A nanobody against a bacterial copper ion binding protein

Our target is a bacterial copper ion binding protein, or possibly one domain of it: MFKLNIEGMSCQHCVNTVTKILESMGNLKNIKVSLEDKAAYFEADKGGDFELIKAKVEEKGYKVTGWEEK

The starting nanobody, numbered sequentially along its chain: QVQLVESGGGLAKPGGSLRLSCVATGTIGRINIMGWYRQAPGKDRELVAEIDSDGTTDYADSVKGRFTISRDDAKNAVYLQMSDLKSEDTAVYYCNILDERREEPGFTVYSYWGQGTRVTVSS

Computed backbone of the complex, before any changes:
């Protein structure tokens, strides 16, 4: 399981947008995005393409401050 | 926990029609976005159509004018009416929903997928 730390999600629309971005990667499972945690959670079989994920999320105006495996 | 069950797939001839259905059951919060994706052999999964809670729709260019998405919130269901089917529409079609959960003070979106229904278009 991975946790992606995201700044700038201030509303429900932001959370849905980030969720759609993560689904667009095509290889992430069990995606959930929490406004309170300022984070997205998911599983990735190959450890994910975090630089691409970061780029897509930041293109929409959010900031990815880090990620960690849990 | 949420389960999505797709139905309505099958064999069609070019120019024919099929109607796909997807029903969500289980512990559902509030479904914001419902959609259909498809994956053809040897290709990546692609968005076909989606509809939000306001009824706003978005379609892939390849299906505009031929496919229509609709939703029935009383049944937690989403439908895809496919008309003027072509061989390039052959794929496994997957239902997806984004379910919103409000747990004071938190807000979380969960993404769920169905197992898929096969559509085959051939002469």
């Amino acid at each position: 399981m991975f946790k992606l730390n995201i700044e700038g999600m201030s509303c429900q629309h932001c959370v849905n947008t980030v969720t759609k971005i993560l689904e667009s990667m095509g290889n992430l499972k069990n995606i959930k995005v929490s406004l309170e945690d300022k984070a997205a959670y998911f599983e990735a079989d190959k450890g994910g393409d975090f630089e691409l994920i970061k780029a897509k999320v930041e293109e929409k105006g959010y900031k990815v401050t880090g990620w960690e495996e849990k | 926990q949420v389960q999505l069950v797709e139905s309505g797939g099958g064999l069609a001839k070019p120019g024919g029609s099929l109607r796909l259905s997807c029903v969500a059951t289980g512990t559902i919060g509030r479904i914001n976005i419902m959609g259909w994706y498809r994956q053809a052999p040897g290709k990546d999964r692609e968005l076909v159509a989606e509809i939000d809670s306001d009824g706003t729709t978005d379609y892939a260019d390849s299906v505009k004018g031929r496919f229509t998405i609709s939703r029935d919130d009383a049944k937690n269901a989403v439908y895809l009416q496919m008309s003027d089917l072509k061989s390039e529409d052959t794929a496994v079609y997957y239902c997806n929903i984004l379910d919103e959960r409000r747990e004071e003070p938190g807000f979380t979106v969960y993404s769920y997928w169905g197992q898929g229904t096969r559509v085959t278009v051939s002469s």

Every structure and binding outcome here is a computed prediction, with no affinity measurement behind it.

The first variant changes proline 105 to tyrosine and valine 109 to threonine, both in the binder's CDR3. It is far inferior by the score to the starting design, which remains the incumbent, our best so far. Pro105 only grazes the target's Glu36, while Val109 rests against the target's helix at Val15 and Thr19 and makes a backbone hydrogen bond with Val33. A hydroxyl may be unwelcome in that largely nonpolar spot, but the variant has no reliable pose to check.

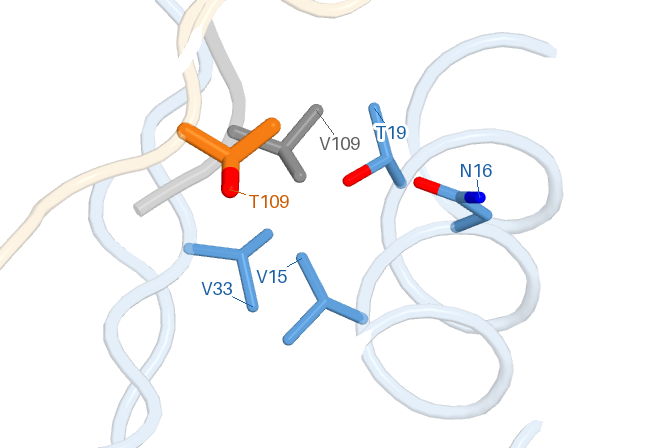
Valine 109 to threonine near target Val15, Thr19 and Val33, with the old side chain gray, the new one orange and target residues blue. Dashes in these pictures mark polar contacts in a single prediction; the text follows the consensus of the predictions, so the two can differ.

Next we take arginine 30 to threonine in CDR1 and phenylalanine 107 to tyrosine in CDR3. The predicted effect is negative. Arg30 has no consistent partner, whereas Phe107 lies against the target's Gln12, Val15 and Leu35, bonding backbone to backbone with Leu35. The variant cannot be placed confidently; perhaps the ring's surroundings have no room for a polar tip.

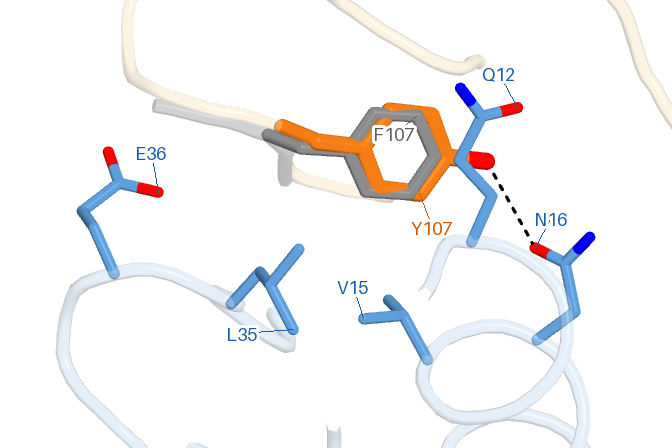
Phenylalanine 107 to tyrosine, with target Gln12, Val15 and Leu35.

Changing leucine 98 to glutamate and serine 111 to glutamine, both in CDR3, is predicted to weaken binding greatly. Leu98 covers the target's Thr19, and Ser111 hydrogen-bonds to the target's Glu23 while its backbone pairs with Ile31. No dependable pose emerges. Either a charge at a nonpolar contact or a longer side chain beside the paired backbones could be responsible.

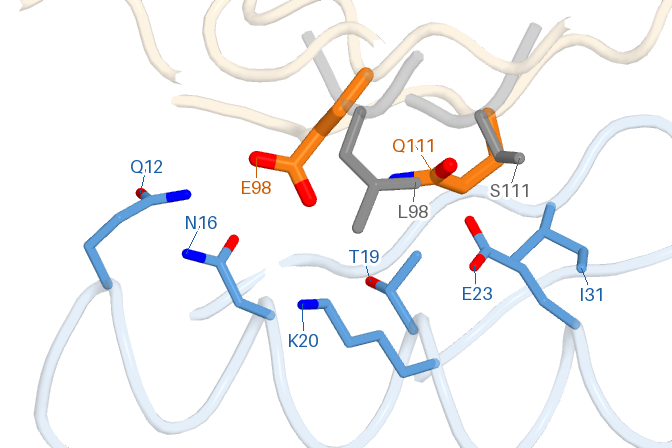
Leucine 98 to glutamate and serine 111 to glutamine, with target Thr19, Glu23 and Ile31.

Now consider glutamate 50 to tyrosine in CDR2, with tyrosine 110 to lysine in CDR3. This variant is inferior by the score. In the incumbent, Glu50 forms a salt bridge with the target's Lys20, and Tyr110 leans on the target's Lys32. The new pose is uncertain, but removing one charge pair and putting lysine beside lysine are both plausible costs.

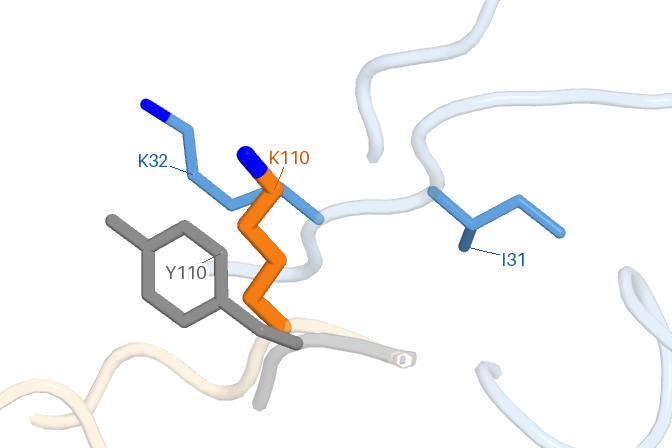
Tyrosine 110 to lysine, with target Ile31 and Lys32.

Asparagine 32 to serine in CDR1 comes with glycine 106 to asparagine in CDR3. The predicted effect is positive, and this variant becomes the incumbent. The binder's Ser32 keeps the hydrogen bond to the target's Asn16 but gives up the packing there. Asn106 settles against the target's Glu36, which glycine only brushed, while Thr108 loses touch with the target's Ser34. Serine may supply the bond with less crowding, though we cannot separate the two substitutions.

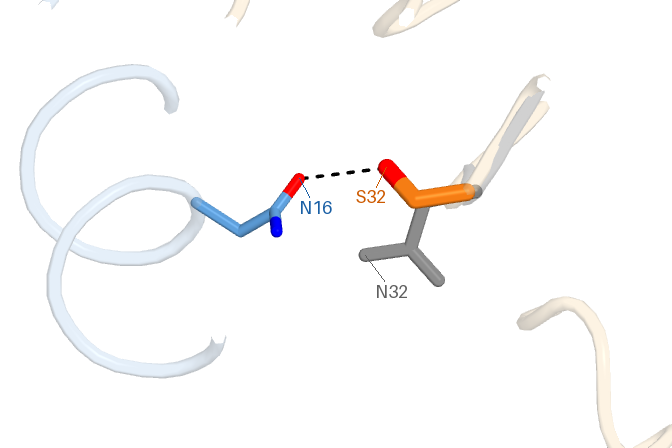
Asparagine 32 to serine, with target Asn16.

On that background we try phenylalanine 107 to leucine and serine 111 to glycine. The result is far inferior by the score. Besides its earlier contacts, the incumbent's Phe107 now has a backbone hydrogen bond to the target's Glu36. Leucine offers less surface than the ring, and glycine has no hydroxyl for the target's Glu23. Either loss might explain why no convincing complex is found.

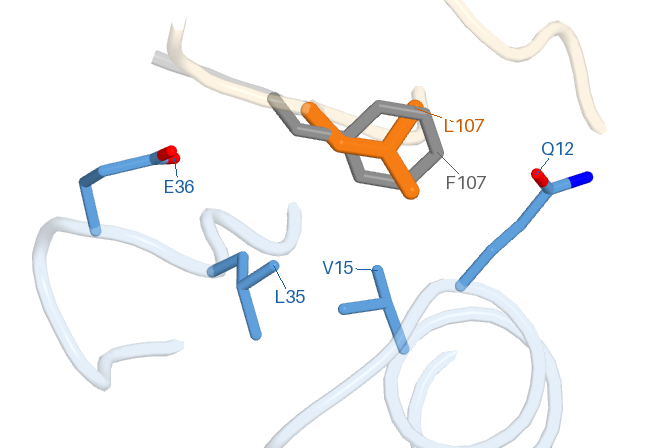
Phenylalanine 107 to leucine, with target Gln12, Val15, Leu35 and Glu36.

With glutamate 100 to histidine and threonine 108 to valine, both in CDR3, the predicted effect is strongly negative. Glu100 hydrogen-bonds to the target's Asn16, and Thr108 sits against Lys32 on the target's strand. Valine is about the size of threonine, so I would suspect the loss of the carboxylate, but without a trustworthy pose that is only an inference.

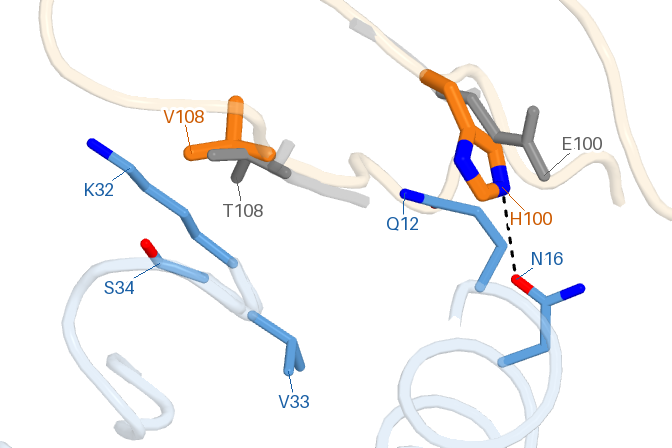
Glutamate 100 to histidine and threonine 108 to valine, with target Asn16, Lys32 and Ser34.

The next variant takes serine 32 to aspartate and asparagine 106 to glycine. It is predicted to weaken binding sharply, and its placement is unresolved. Glycine gives up the packing against the target's Glu36, but the starting design managed without that. Suspicion therefore falls on aspartate, which brings a charge to the target's Asn16, already engaged by the binder's acidic Glu100.

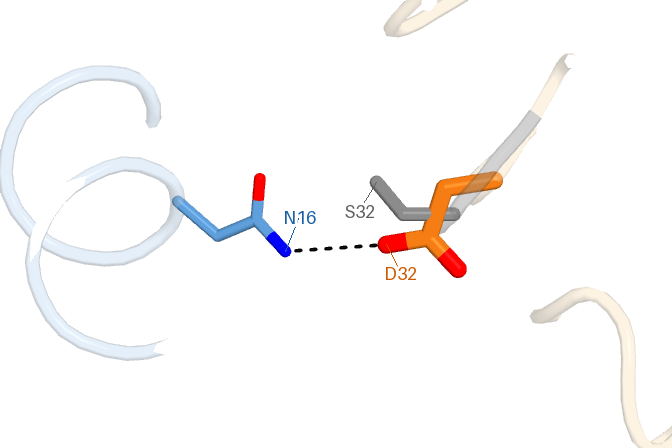
Serine 32 to aspartate, with target Asn16.

What about serine 32 to tyrosine, with threonine 108 to leucine? By the score, the pair is much inferior. Both substitutions enlarge a compact residue, one bonded to the target's Asn16 and the other touching the target's Lys32. Crowding is a reasonable guess, although there is no credible pose to show it.

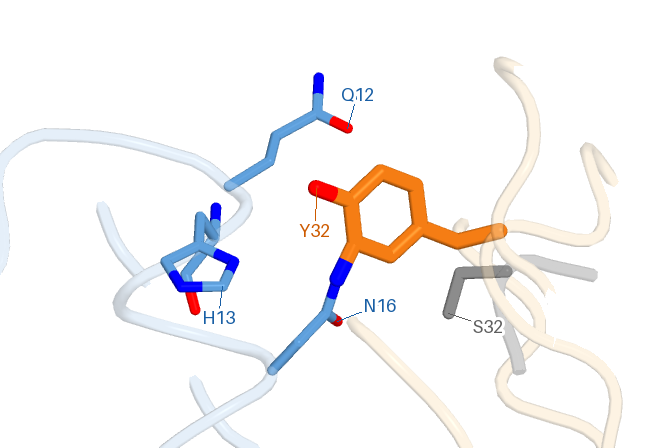
Serine 32 to tyrosine, with target Gln12, His13 and Asn16.

We move to threonine 108 to tryptophan and serine 111 to lysine. The predicted effect is negative and large. Lysine might seem a natural partner for the target's Glu23, yet the variant finds no well-defined position. The binder's backbone runs close to the target here, bonding to Ile31, Val33 and Leu35, so long or bulky side chains may prevent that approach.

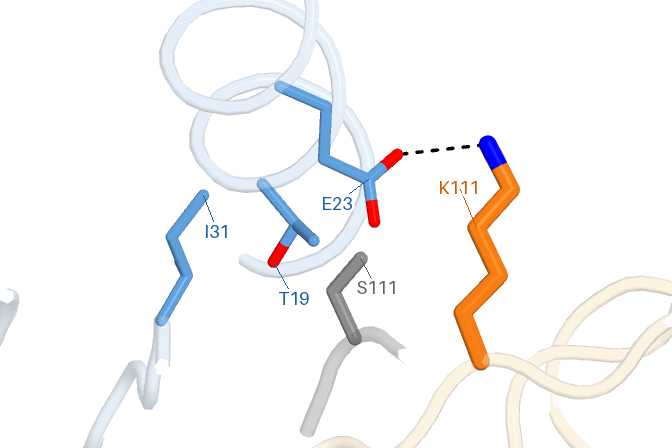
Serine 111 to lysine, with target Thr19, Glu23 and Ile31.

Then come proline 105 to serine and asparagine 106 to glycine. Together they are predicted to strengthen binding substantially, and we have a new incumbent. Both new residues only skim the target's Glu36, and the asparagine's packing is gone, so contacts do not explain the gain. A more flexible turn may help the following residues lie along the target. Notice that this same glycine accompanied Asp32 earlier, which adds to the suspicion of that aspartate.

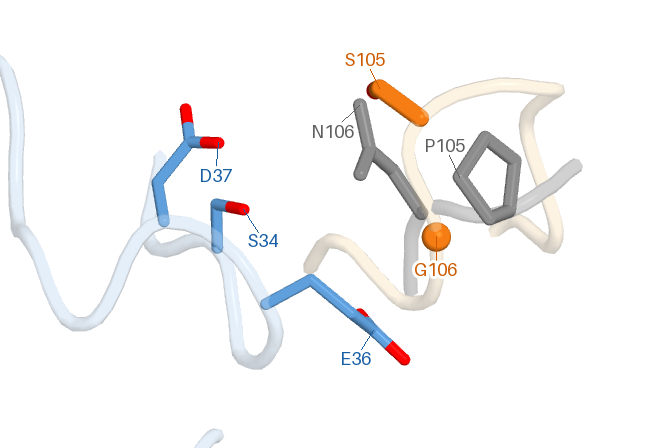
Proline 105 to serine and asparagine 106 to glycine, with target Ser34, Glu36 and Asp37.

Aspartate 52 to glutamate in CDR2, combined with threonine 108 to alanine, is superior by the score and takes over as incumbent. Neither acid at position 52 has a lasting target contact, and Ala108 still touches the target's Lys32. That lysine gains a salt bridge from the binder's Glu103 and a hydrogen bond from Tyr110. The smaller alanine may make room for these, though neither substitution is tested alone.

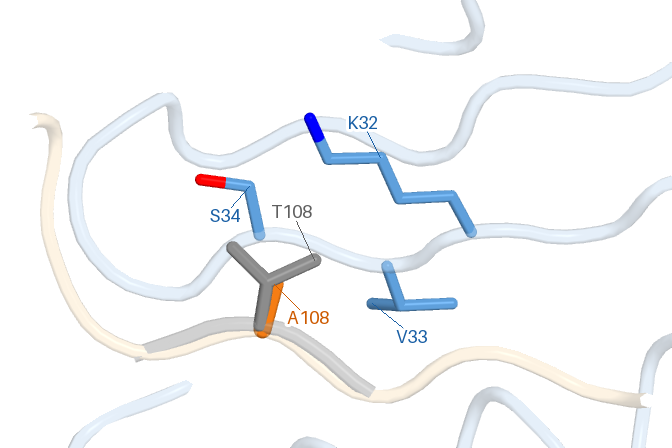
Threonine 108 to alanine, with target Lys32, Val33 and Ser34.

From there, glycine 106 to arginine and tyrosine 110 to histidine are predicted to weaken binding. Arg106 packs against the target's Glu36 and forms a salt bridge with Asp37, and Ala108 picks up the target's Ser34. But His110, while still touching the target's Lys32, lacks tyrosine's hydrogen bond, and the Glu103 salt bridge disappears too. The interactions around Lys32 seem to be worth more than the new ones.

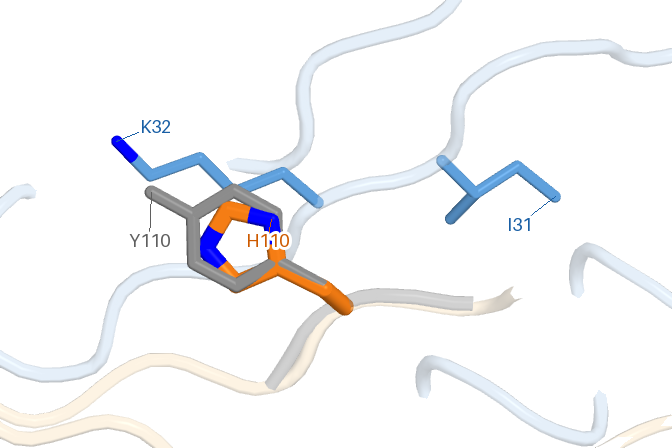
Tyrosine 110 to histidine, with target Ile31 and Lys32.

For arginine 102 to threonine and valine 109 to proline, both in CDR3, the predicted effect is heavily negative. Arg102 hardly reaches the target's Gln12, whereas the incumbent's Val109 nestles against Val15, Asn16 and Thr19 and pairs with the backbone of Val33. Proline has no amide hydrogen and fits poorly within a strand, making it the likelier reason that no firm pose is obtained.

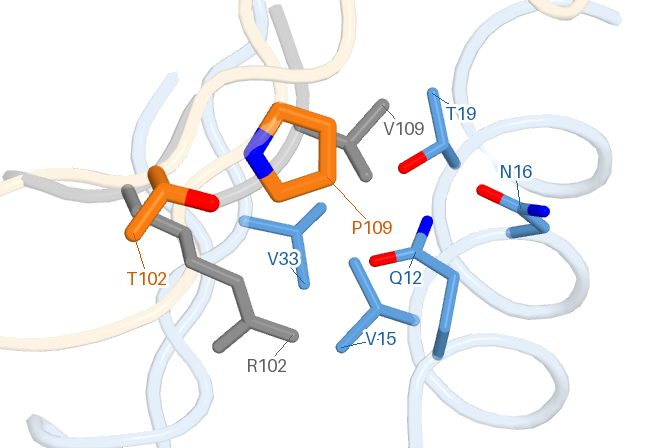
Arginine 102 to threonine and valine 109 to proline, with target Gln12, Val15, Thr19 and Val33.

Another variant carries leucine 98 to arginine and serine 111 to tryptophan. It proves far inferior by the score, with no reliable binding geometry. Arginine puts a charge where leucine meets the target's Thr19, and tryptophan puts a large ring where serine bonds to the target's Glu23. This echoes the earlier pair at these positions, and again either could be at fault.

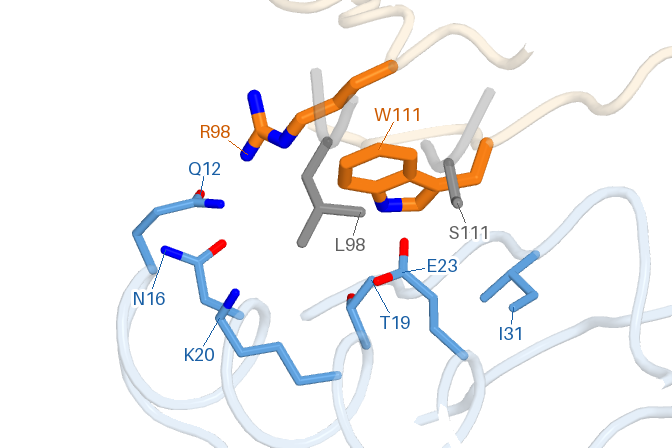
Leucine 98 to arginine and serine 111 to tryptophan, with target Thr19, Lys20 and Glu23.

We also change asparagine 96 to serine, at the base of CDR3, and phenylalanine 107 to tryptophan. These are predicted to weaken binding considerably, and the pose is left in doubt. Asn96 has only marginal contact with the target's Glu23. Since tyrosine and leucine at 107 also appear in inferior variants, the site formed by the target's Gln12, Val15 and Leu35 may suit phenylalanine's particular shape.

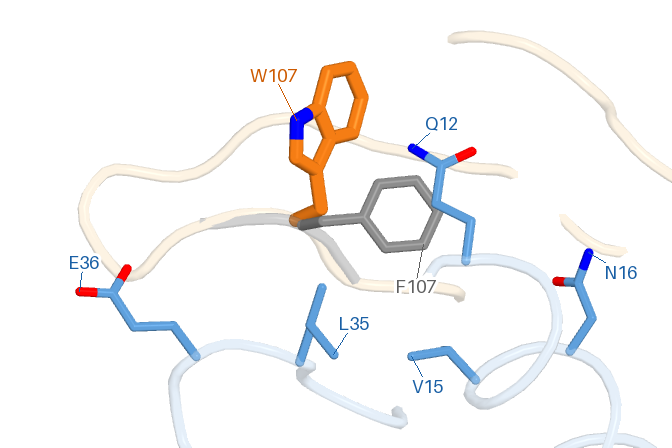
Phenylalanine 107 to tryptophan, with target Gln12, Val15, Leu35 and Glu36.

The best design overall is therefore the incumbent carrying Ser32, Glu52, Ser105 and Ala108. It is far superior to the start by the score, and its interface is predicted with confidence.

Its sequence is: QVQLVESGGGLAKPGGSLRLSCVATGTIGRISIMGWYRQAPGKDRELVAEIESDGTTDYADSVKGRFTISRDDAKNAVYLQMSDLKSEDTAVYYCNILDERREESGFAVYSYWGQGTRVTVSS

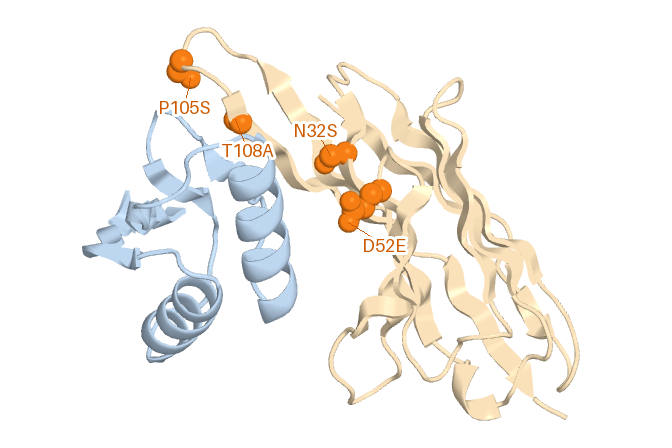
The whole final complex, with the target pale blue, the binder pale orange and side chains that differ from the start as orange spheres.

So what does this target want? The predictions favor a CDR3 that lies along its strand, with binder residues 107, 109 and 111 bonding through their backbones to the target's Leu35, Val33 and Ile31. They favor phenylalanine at 107, and nonpolar Val109 and Leu98 against the helix around Val15 and Thr19. Small side chains do best at 108 and 111, preceded by a flexible turn at Ser105 and Gly106.

Around that core, the predictions favor matched polar partners. The target's Asn16 takes hydrogen bonds from Ser32 and Glu100. Its Lys20 pairs with Glu50 and packs against Ile33, and its Lys32 is held by Glu103 and Tyr110. Its Glu23 is met by Ser111 and the framework residues Arg45 and Trp113.

Because substitutions always come in pairs, the warnings are inferences. The predictions argue against bulk at binder positions 32, 108 and 111, charge at 32 or 98, proline or a polar residue at 109, replacing Phe107, and giving up the partners of the target's lysines.